Q: The target is a STAS domain-containing protein from Alphaproteobacteria, with this sequence: MEYNVRGDDNSKELFLQGRLTFSDNVVFRKIVDDLKEYNGTKCVFDLSSLEFIDSAGLGMLMLLRDATVGKPFTLSIRNADGQVRRMLEIAKFDALIPFED

The starting antibody Fv, numbered sequentially along each chain, is: VH: QVQLQESGPGLVAPSQSLSITCTVSGFSLTDAYVNWVRQPPGKGLEWLGMISIKGKAYYNSALKSRLSISKDNSKSQVFLKMNSLHTDDTARYYCARLQNVSSMYWGQGTTLTVSS VL: DIVLTQSPASLSASVGETVTITCRASGNIHYELAWYQQKQGKSPQLLVYSTSKLADGVPSRFSGSGSGTQYSLKINSLQPEDFGSYYCQHEKGNYFTFGGGTKLEIK

A model of the two together, with the target as the first chain:
């Protein structure tokens, strides 16, 4: 999994690319740690270039949501498609992190 | 306790339409995707399409112009319609849950014969 | 779309033998490959997912392996109940595809 961060100090967009599995736990933990220090108003995960997610990947997204509860920013997901969208829908993830499609 | 059961006409003439119903029990259609797969006699499996939790249908691109998949959540039923039948559409038709490896279930299938 | 090519199309073997069935993908599928078994007159059943993970209740004599475009199912010490057809399967985007199948017959 690779990622890019766009936006400014008030609005961040994280573009995830490739595959999100357990092997990405170190990289994903860095994202979580950075968001714990983020003081803006908005954070969006764009999943348009994410091709695959497994149960470990879903677990990492849940940990991120839990670690950022109480922060002043809103957290949302957009542009999930294919296998990633099916996994998110089956897990009812829109109840945990709102979708902005 | 999860079950899927296909029911269809058995025999249909060429150029007519097929309608097969998959009746599910032991789960809600709001919790799982349902797939359609067919198998001609003595041949392999062919994925036809699926319907999402929210009712969006996806199709095998080679058959998309002739296929329609829909569902009725309140009746626990998924519908497969295929138009302009050929004798090559003779097959056993299955409905199945395929997206969760710990909750994978197949119906027993129903045979369609397309013959004049 | 990904095309899966299985080989051999048919295979004869004796009880106690070890066999290997192969599945070649037309592009990199990143370990996202499943194997199904279908006994005559029955619905398909999952054997292996994610290349090498055994489905619940599948005996350890079954093993899957591979990477990139080349994948294999190995059956050690064949038992009478192992004869039937085997299919590889991949999911990409909003499309599922099956390999052409391998028929495993008793010698």
């Amino acid at each position: 999994m690779e990622y890019n961060v766009r936006g400014d100090d008030n609005s961040k967009e994280l573009f995830l690319q490739g595959r999100l599995t357990f092997s990405d736990n170190v990289v994903f933990r860095k994202i979580v740690d950075d968001l714990k220090e983020y003081n803006g108003t908005k954070c969006v995960f764009d999943l348009s270039s994410l091709e695959f997610i497994d149960s470990a990947g879903l677990g990492m997204l849940m940990l991120l949501r839990d670690a950022t509860v109480g922060k002043p920013f809103t957290l949302s997901i957009r542009n999930a498609d294919g296998q990633v969208r099916r996994m998110l829908e089956i897990a009812k993830f829109d109840a945990l992190i709102p979708f902005e499609d | 306790q999860v079950q899927l059961q296909e029911s269809g006409p058995g025999l249909v003439a060429p150029s007519q339409s097929l309608s097969i119903t998959c009746t599910v029990s032991g789960f809600s259609l709001t919790d799982a995707y349902v797939n359609w797969v067919r198998q001609p006699p003595g041949k392999g499996l062919e994925w036809l399409g699926m319907i999402s939790i929210k009712g969006k249908a996806y199709y095998n691109s080679a058959l998309k112009s002739r296929l329609s998949i829909s569902k009725d959540n309140s009746k626990s039923q998924v519908f497969l319609k295929m138009n302009s039948l050929h004798t090559d559409d003779t097959a056993r038709y299955y409905c199945a849950r395929l997206q969760n490896v710990s909750s994978m279930y197949w119906g027993q299938g129903t045979t369609l014969t397309v013959s004049s | 779309d990904i095309v899966l090519t299985q080989s051999p199309a048919s295979l004869s073997a004796s009880v106690g033998e070890t066999v290997t069935i192969t599945c070649r993908a037309s592009g990199n599928i990143h370990y996202e490959l499943a194997w199904y078994q279908q006994k005559q007159g029955k619905s398909p059943q999952l054997l292996v997912y994610s290349t090498s993970k055994l489905a619940d209740g599948v005996p350890s004599r079954f093993s899957g392996s591979g990477s990139g475009t080349q994948y294999s199912l190995k059956i050690n010490s064949l038992q009478p109940e192992d004869f039937g057809s085997y299919y590889c399967q991949h999911e990409k985007g909003n499309y599922f595809t099956f390999g052409g199948g391998t028929k495993l017959e008793i010698k």

A: All structures and binding changes discussed here come from a computational model, and none is an experimental observation.

Q: The first variant combines heavy T30I with light G93R/N94D. Heavy T30 makes a backbone hydrogen bond to target K92, while light N94 and the backbone of light G93 both hydrogen-bond to target R86. What happens?

A: The predicted loss is large, and the model cannot place the antibody with confidence. An arginine near target R86 could bring both crowding and repulsion, but with three simultaneous changes the cause stays open.

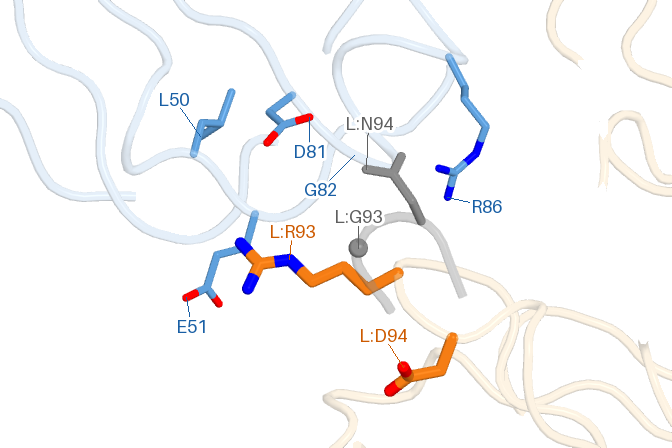
Light G93R/N94D is overlaid on the earlier pose near target E51, D81 and R86, with old side chains gray, new ones orange and target residues blue. In every panel, a dashed line is a polar contact in that particular model; the text goes by what most predictions agree on, which may be fewer bonds.

Q: What about heavy S102N, in CDR-H3, where the serine has no stable contact with the target?

A: It is predicted to be tolerated, with essentially no difference, so the starting design remains the current lead. The asparagine hydrogen-bonds to target R86, but light G93 loses its bond to that arginine and heavy Y33 stops touching target I90. The gain and losses may simply cancel.

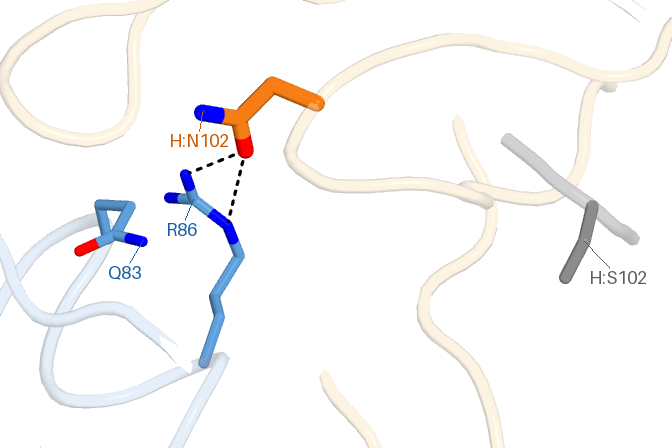
Heavy S102N is shown with target Q83 and R86.

Q: Next is heavy Y33F/I53L with light E91L. Heavy Y33 lies against target R86 and I90 and hydrogen-bonds to E89, and heavy I53 touches target E89 and I90. Light E91 contacts target Q83 and forms a salt bridge with R86.

A: This variant is far less likely to bind, by the model, and has no reliable pose. Losing the tyrosine hydroxyl and the glutamate's charge plausibly leaves two charged target residues short of partners, though no single change can be blamed.

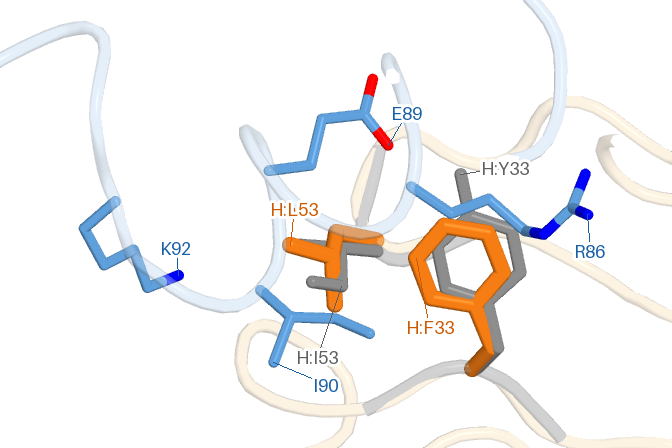
Heavy Y33F/I53L is overlaid on the earlier pose beside target R86, E89 and I90.

Q: And light G93E alone, at the CDR-L3 glycine whose backbone bonds to target R86?

A: It comes out far behind in the prediction, with no convincing placement. A glutamate might seem a natural partner for arginine, but this position probably needs glycine's small size or its unusual backbone freedom. That would also fit the earlier variant with arginine here.

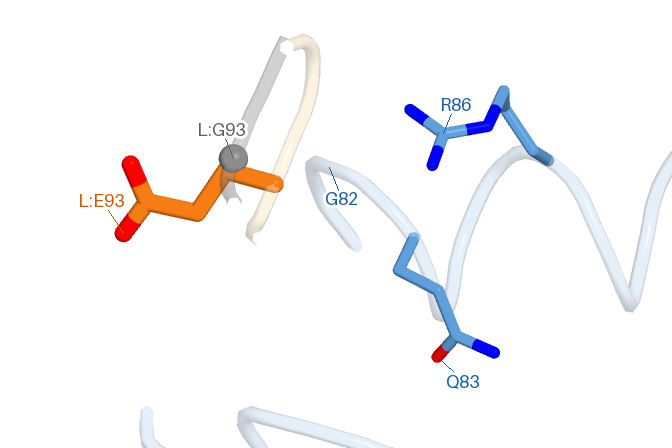
Light G93E is shown with target G82, Q83 and R86.

Q: Light T51A changes a CDR-L2 threonine that makes no consistent contact with the target. How does it fare?

A: It is expected to enhance affinity and becomes the current lead. The alanine makes no consistent contact either, and light H30 loses its backbone hydrogen bond to target R19, so the contacts do not explain the gain. An indirect effect on loop shape is possible.

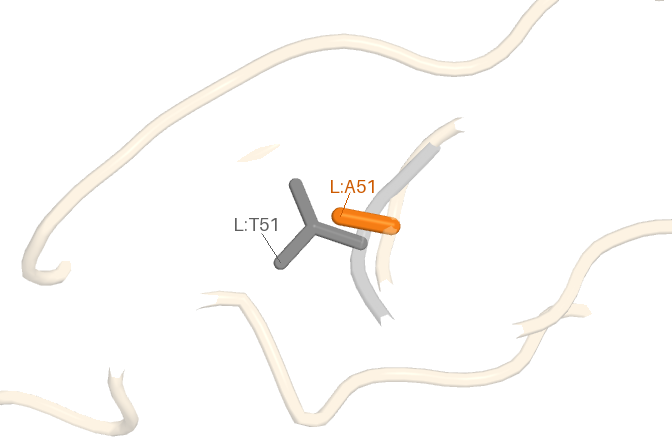
Light T51A is shown, with no target residue near enough to draw.

Q: In the current lead, the backbone of light G93 hydrogen-bonds to both target R86 and the backbone of target Q83. What does light G93P do?

A: It is predicted to be severely damaging, and no trustworthy pose emerges. Proline adds bulk, restricts the backbone and has no amide hydrogen to donate. Together with the arginine and glutamate results, this suggests that the loop relies on glycine to bring its backbone close to the target.

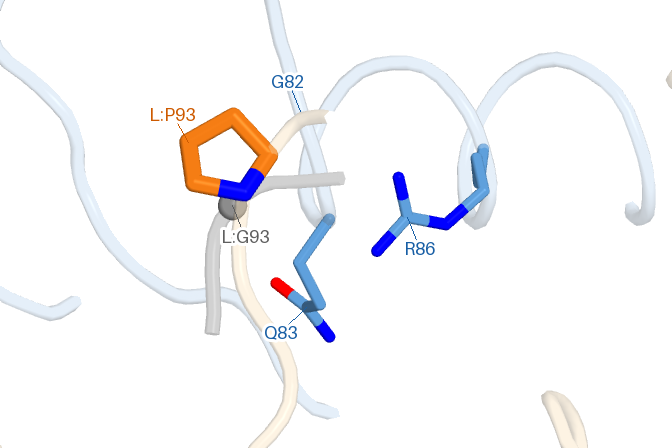
Light G93P is shown beside target G82, Q83 and R86.

Q: Now take heavy I53L/L98W/S102N. Heavy I53, in CDR-H2, rests against target E89 and I90, whereas heavy L98 and S102, in CDR-H3, have no lasting target contacts.

A: The combination comes out ahead in the prediction, and all three changes enter the current lead. Heavy L53 keeps the isoleucine's contacts, heavy N102 makes no lasting ones, and heavy W98 reaches target R86, M87 and I90. Light E91 loses its packing against target R86, though not the salt bridge, and light G93 loses its bond to target Q83.

The tryptophan is a plausible source of the gain, since its broad ring can cover nonpolar parts of the target helix, but this variant does not isolate it.

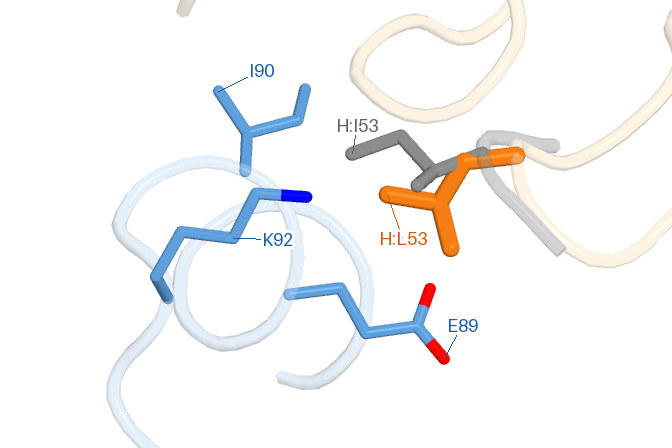
Heavy I53L is shown with target E89, I90 and K92.

Q: Heavy L53 now sits against target E89 and I90. What follows from heavy L53P?

A: A large predicted loss, with the binding arrangement left uncertain. Proline probably cannot reach across that surface as leucine or isoleucine does, and it may also distort CDR-H2.

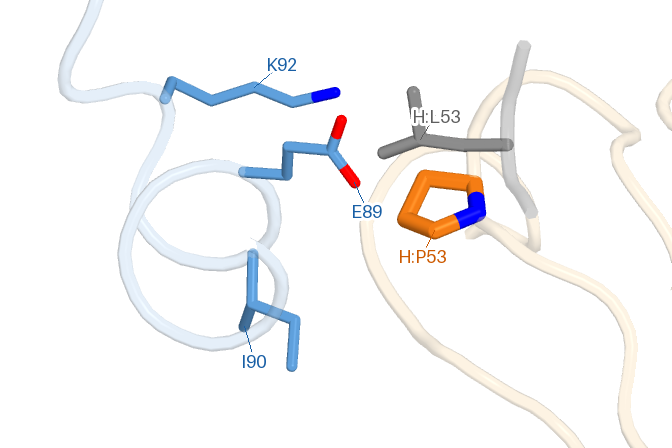
Heavy L53P is shown near target E89, I90 and K92.

Q: And heavy L53Y, replacing the same leucine next to target E89 and I90?

A: That is expected to reduce affinity sharply, again without a dependable pose. The aromatic ring may be too long and rigid for the space. With proline also disfavored, the site appears to suit a medium-sized, branched aliphatic side chain.

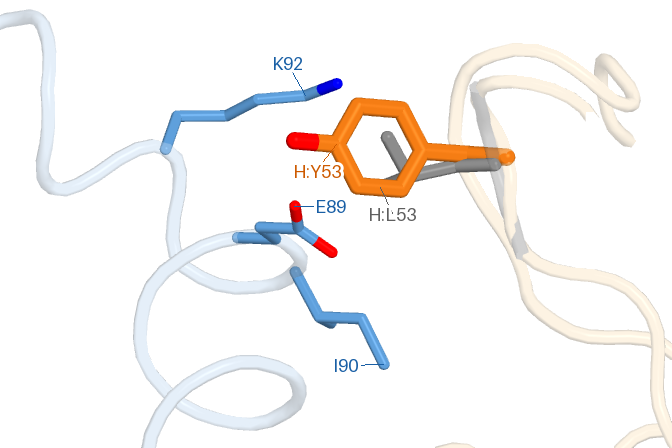
Heavy L53Y is overlaid on the earlier pose by target E89, I90 and K92.

Q: Light F96, in CDR-L3, only grazes target R86. How does light F96R turn out?

A: By the model, it is much less likely to bind, and its placement is unresolved. A positive charge so near target R86 could repel it. This position also commonly helps pack the heavy and light domains together, so the phenylalanine may matter more for shaping the site than for touching the target.

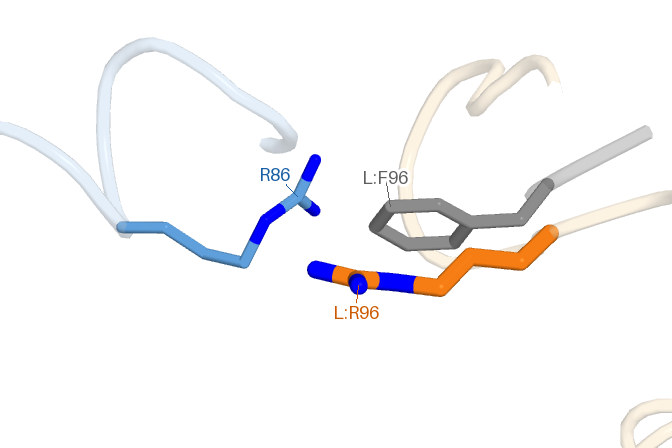
Light F96R is shown with target R86.

Q: Consider heavy Y33T with light E91A/N94D. Heavy Y33 contacts target R86 and I90 and hydrogen-bonds to E89. Light E91 has its salt bridge to target R86, and light N94 its hydrogen bond.

A: The variant falls far behind in the prediction, and the model settles on no clear complex. Three partners of target R86 change at once, and the new aspartate apparently cannot make up for the missing ring and glutamate. Their separate effects cannot be told apart.

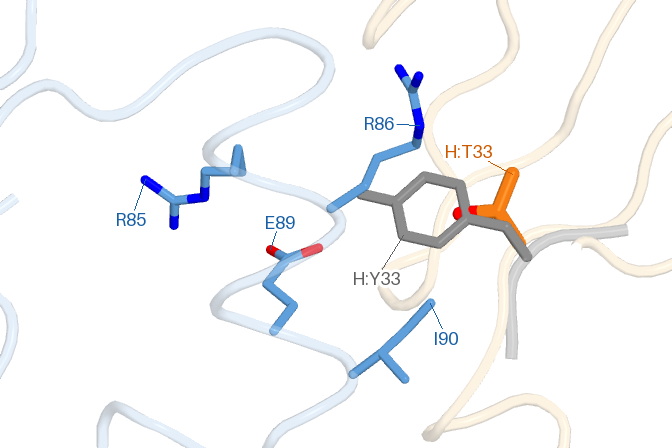
Heavy Y33T is overlaid on the earlier pose with target R85, R86, E89 and I90.

Q: Heavy W98 covers target R86, M87 and I90. What is the effect of heavy W98M?

A: It is predicted to be very damaging. Methionine keeps only the contact with target R86, and that arginine loses its packing with heavy M50 and its bond to light G93. A new salt bridge from heavy K54 to target D94 and a hydrogen bond from heavy N102 to target R86 do not compensate.

This single change supports the importance of the tryptophan. A slender, flexible side chain seems unable to span the helix as the ring does, even though both are hydrophobic.

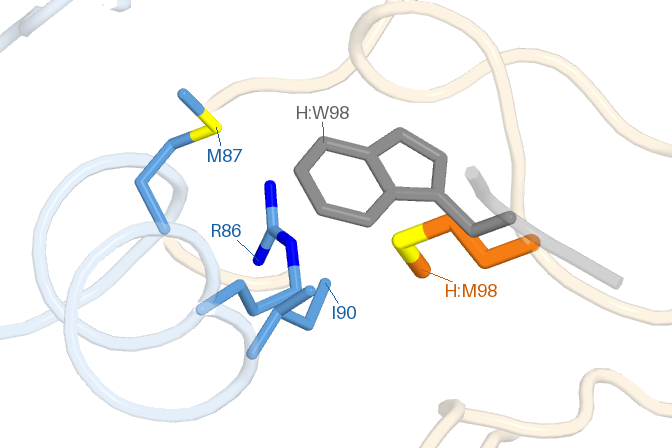
Heavy W98M is shown against target R86, M87 and I90.

Q: What about heavy Y33Q, at the CDR-H1 tyrosine that touches target R86 and I90 and bonds to E89?

A: The model gives a large loss and no credible pose. Glutamine can form hydrogen bonds, but it lacks tyrosine's reach and flat face. The position likely needs both the ring and its hydroxyl, which fits the earlier variants containing phenylalanine and threonine here.

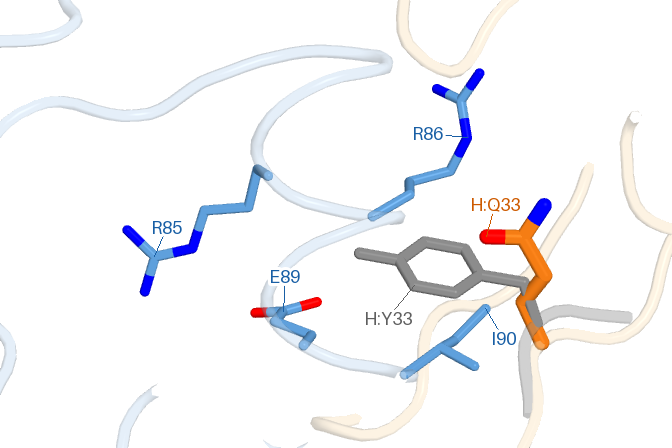
Heavy Y33Q is overlaid on the earlier pose near target R86, E89 and I90.

Q: Heavy V101N alters a CDR-H3 valine with no persistent target contact. What comes of it?

A: A predicted gain, and the change is carried into the current lead. The asparagine lies against target F52 and hydrogen-bonds to target Q83 and the backbone of target I53. Heavy W98 also picks up a contact with target Q83. An amide can donate and accept hydrogen bonds, which valine's side chain cannot, so it probably suits this spot between a target loop and the helix.

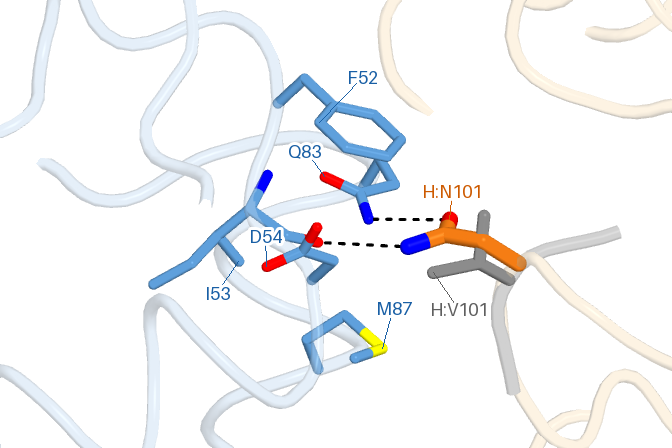
Heavy V101N is shown among target F52, I53, D54, Q83 and M87.

Q: Next comes heavy D31G with light Y31F/S50L. Heavy D31 forms a salt bridge with target K92, light Y31 just brushes target R19, and light S50 hydrogen-bonds to R19.

A: Affinity is expected to drop steeply, and the pose is uncertain. All three changes remove polar groups near positively charged target loop residues. Losing the salt bridge and hydrogen bond together is a reasonable explanation, although neither is tested alone.

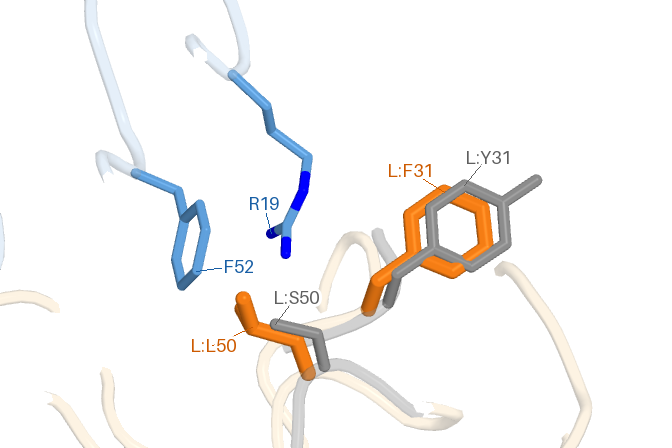
Light Y31F/S50L is overlaid on the earlier pose with target R19 and F52.

Q: How about heavy L53I/W98L/N101P? Heavy L53 touches target E89 and I90, and heavy W98 spans target Q83, R86, M87 and I90. Heavy N101 contacts target F52 and bonds to Q83 and the backbone of target I53.

A: It comes out far behind in the prediction, and the antibody shifts on the target. Heavy I53 keeps the leucine's contacts, but heavy L98 hardly reaches target R86, and heavy P101 holds no stable contact. Heavy Y33 also loses target I90, heavy N100 loses target M87, and light S50 loses its bond to target R19.

New contacts from heavy K54 to target D94, heavy N102 to target R86 and light H30 to target R19 fall short. Given the earlier single changes, removing the tryptophan and asparagine is the likely cause.

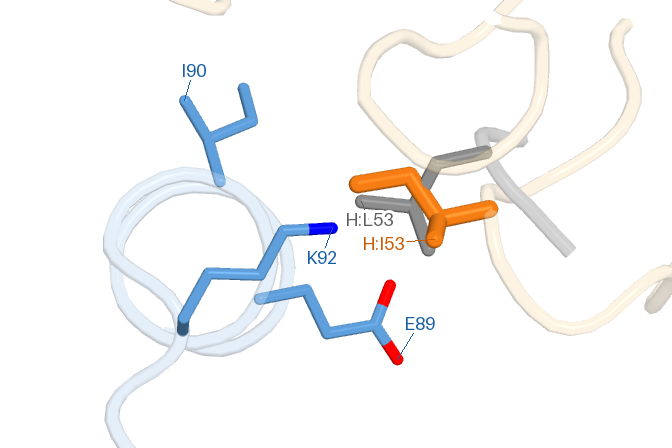
Heavy L53I is shown beside target E89, I90 and K92.

Q: And heavy Y33A/L53M with light F96L? Heavy Y33 contacts target R86, E89 and I90, heavy L53 shares the last two, and light F96 lightly touches target R86.

A: This is predicted to be highly damaging, with no well-defined complex. Alanine removes the tyrosine's ring and hydroxyl, which could be enough given the glutamine result, but the other two changes may contribute.

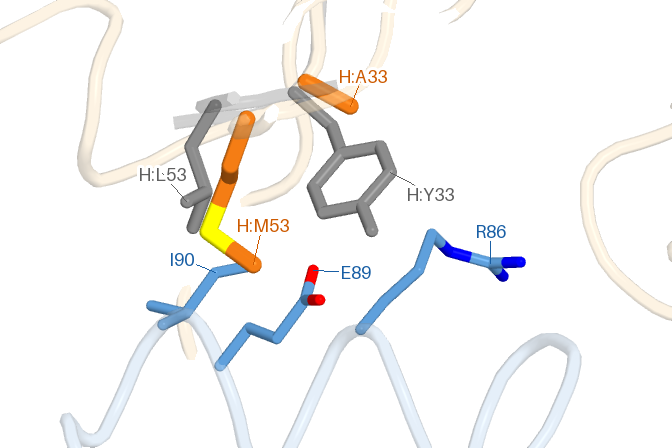
Heavy Y33A/L53M is overlaid on the earlier pose near target R86, E89 and I90.

Q: Which design is best overall?

A: The one carrying heavy I53L/L98W/V101N/S102N and light T51A. It has a confidently modelled interface and comes out far ahead of the start in the prediction. Its sequence is: VH: QVQLQESGPGLVAPSQSLSITCTVSGFSLTDAYVNWVRQPPGKGLEWLGMISLKGKAYYNSALKSRLSISKDNSKSQVFLKMNSLHTDDTARYYCARWQNNNSMYWGQGTTLTVSS VL: DIVLTQSPASLSASVGETVTITCRASGNIHYELAWYQQKQGKSPQLLVYSASKLADGVPSRFSGSGSGTQYSLKINSLQPEDFGSYYCQHEKGNYFTFGGGTKLEIK

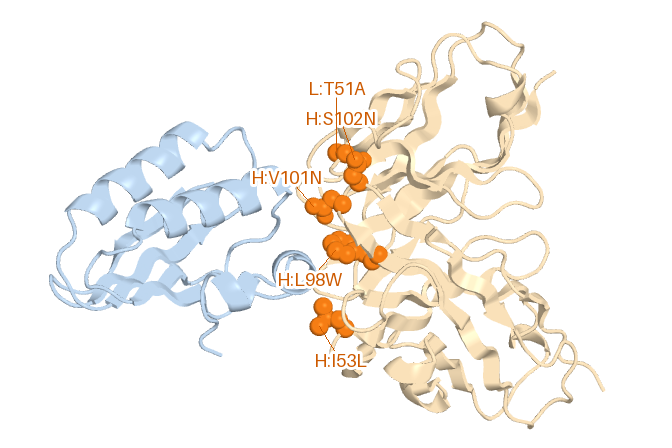
The final complex shows the target in pale blue and the antibody in pale orange, with side chains that differ from the start as orange spheres.

Q: What does this target want from a binder?

A: The predictions favor close coverage of the target helix from Q83 to I90. That means a broad aromatic ring at heavy 98, tyrosine at heavy 33, and leucine or isoleucine at heavy 53. Target R86 is the hub, met by those two rings, heavy M50, the charge of light E91, and hydrogen bonds from light N94 and the backbone of light G93.

Beside the helix, they favor asparagine at heavy 101 to link target Q83 with the neighboring loop. The best design also pairs charged target loop residues with complementary groups: target K92 with heavy D31, target R19 with light E32 and S50, and target D54 with light K53. These pairs are not tested individually. Alanine at light 51 is favored for reasons the contacts leave unclear.

The predictions argue against replacing the glycine at light 93, shrinking the rings at heavy 33 or 98, putting proline or tyrosine at heavy 53, and placing arginine at light 96, close to target R86.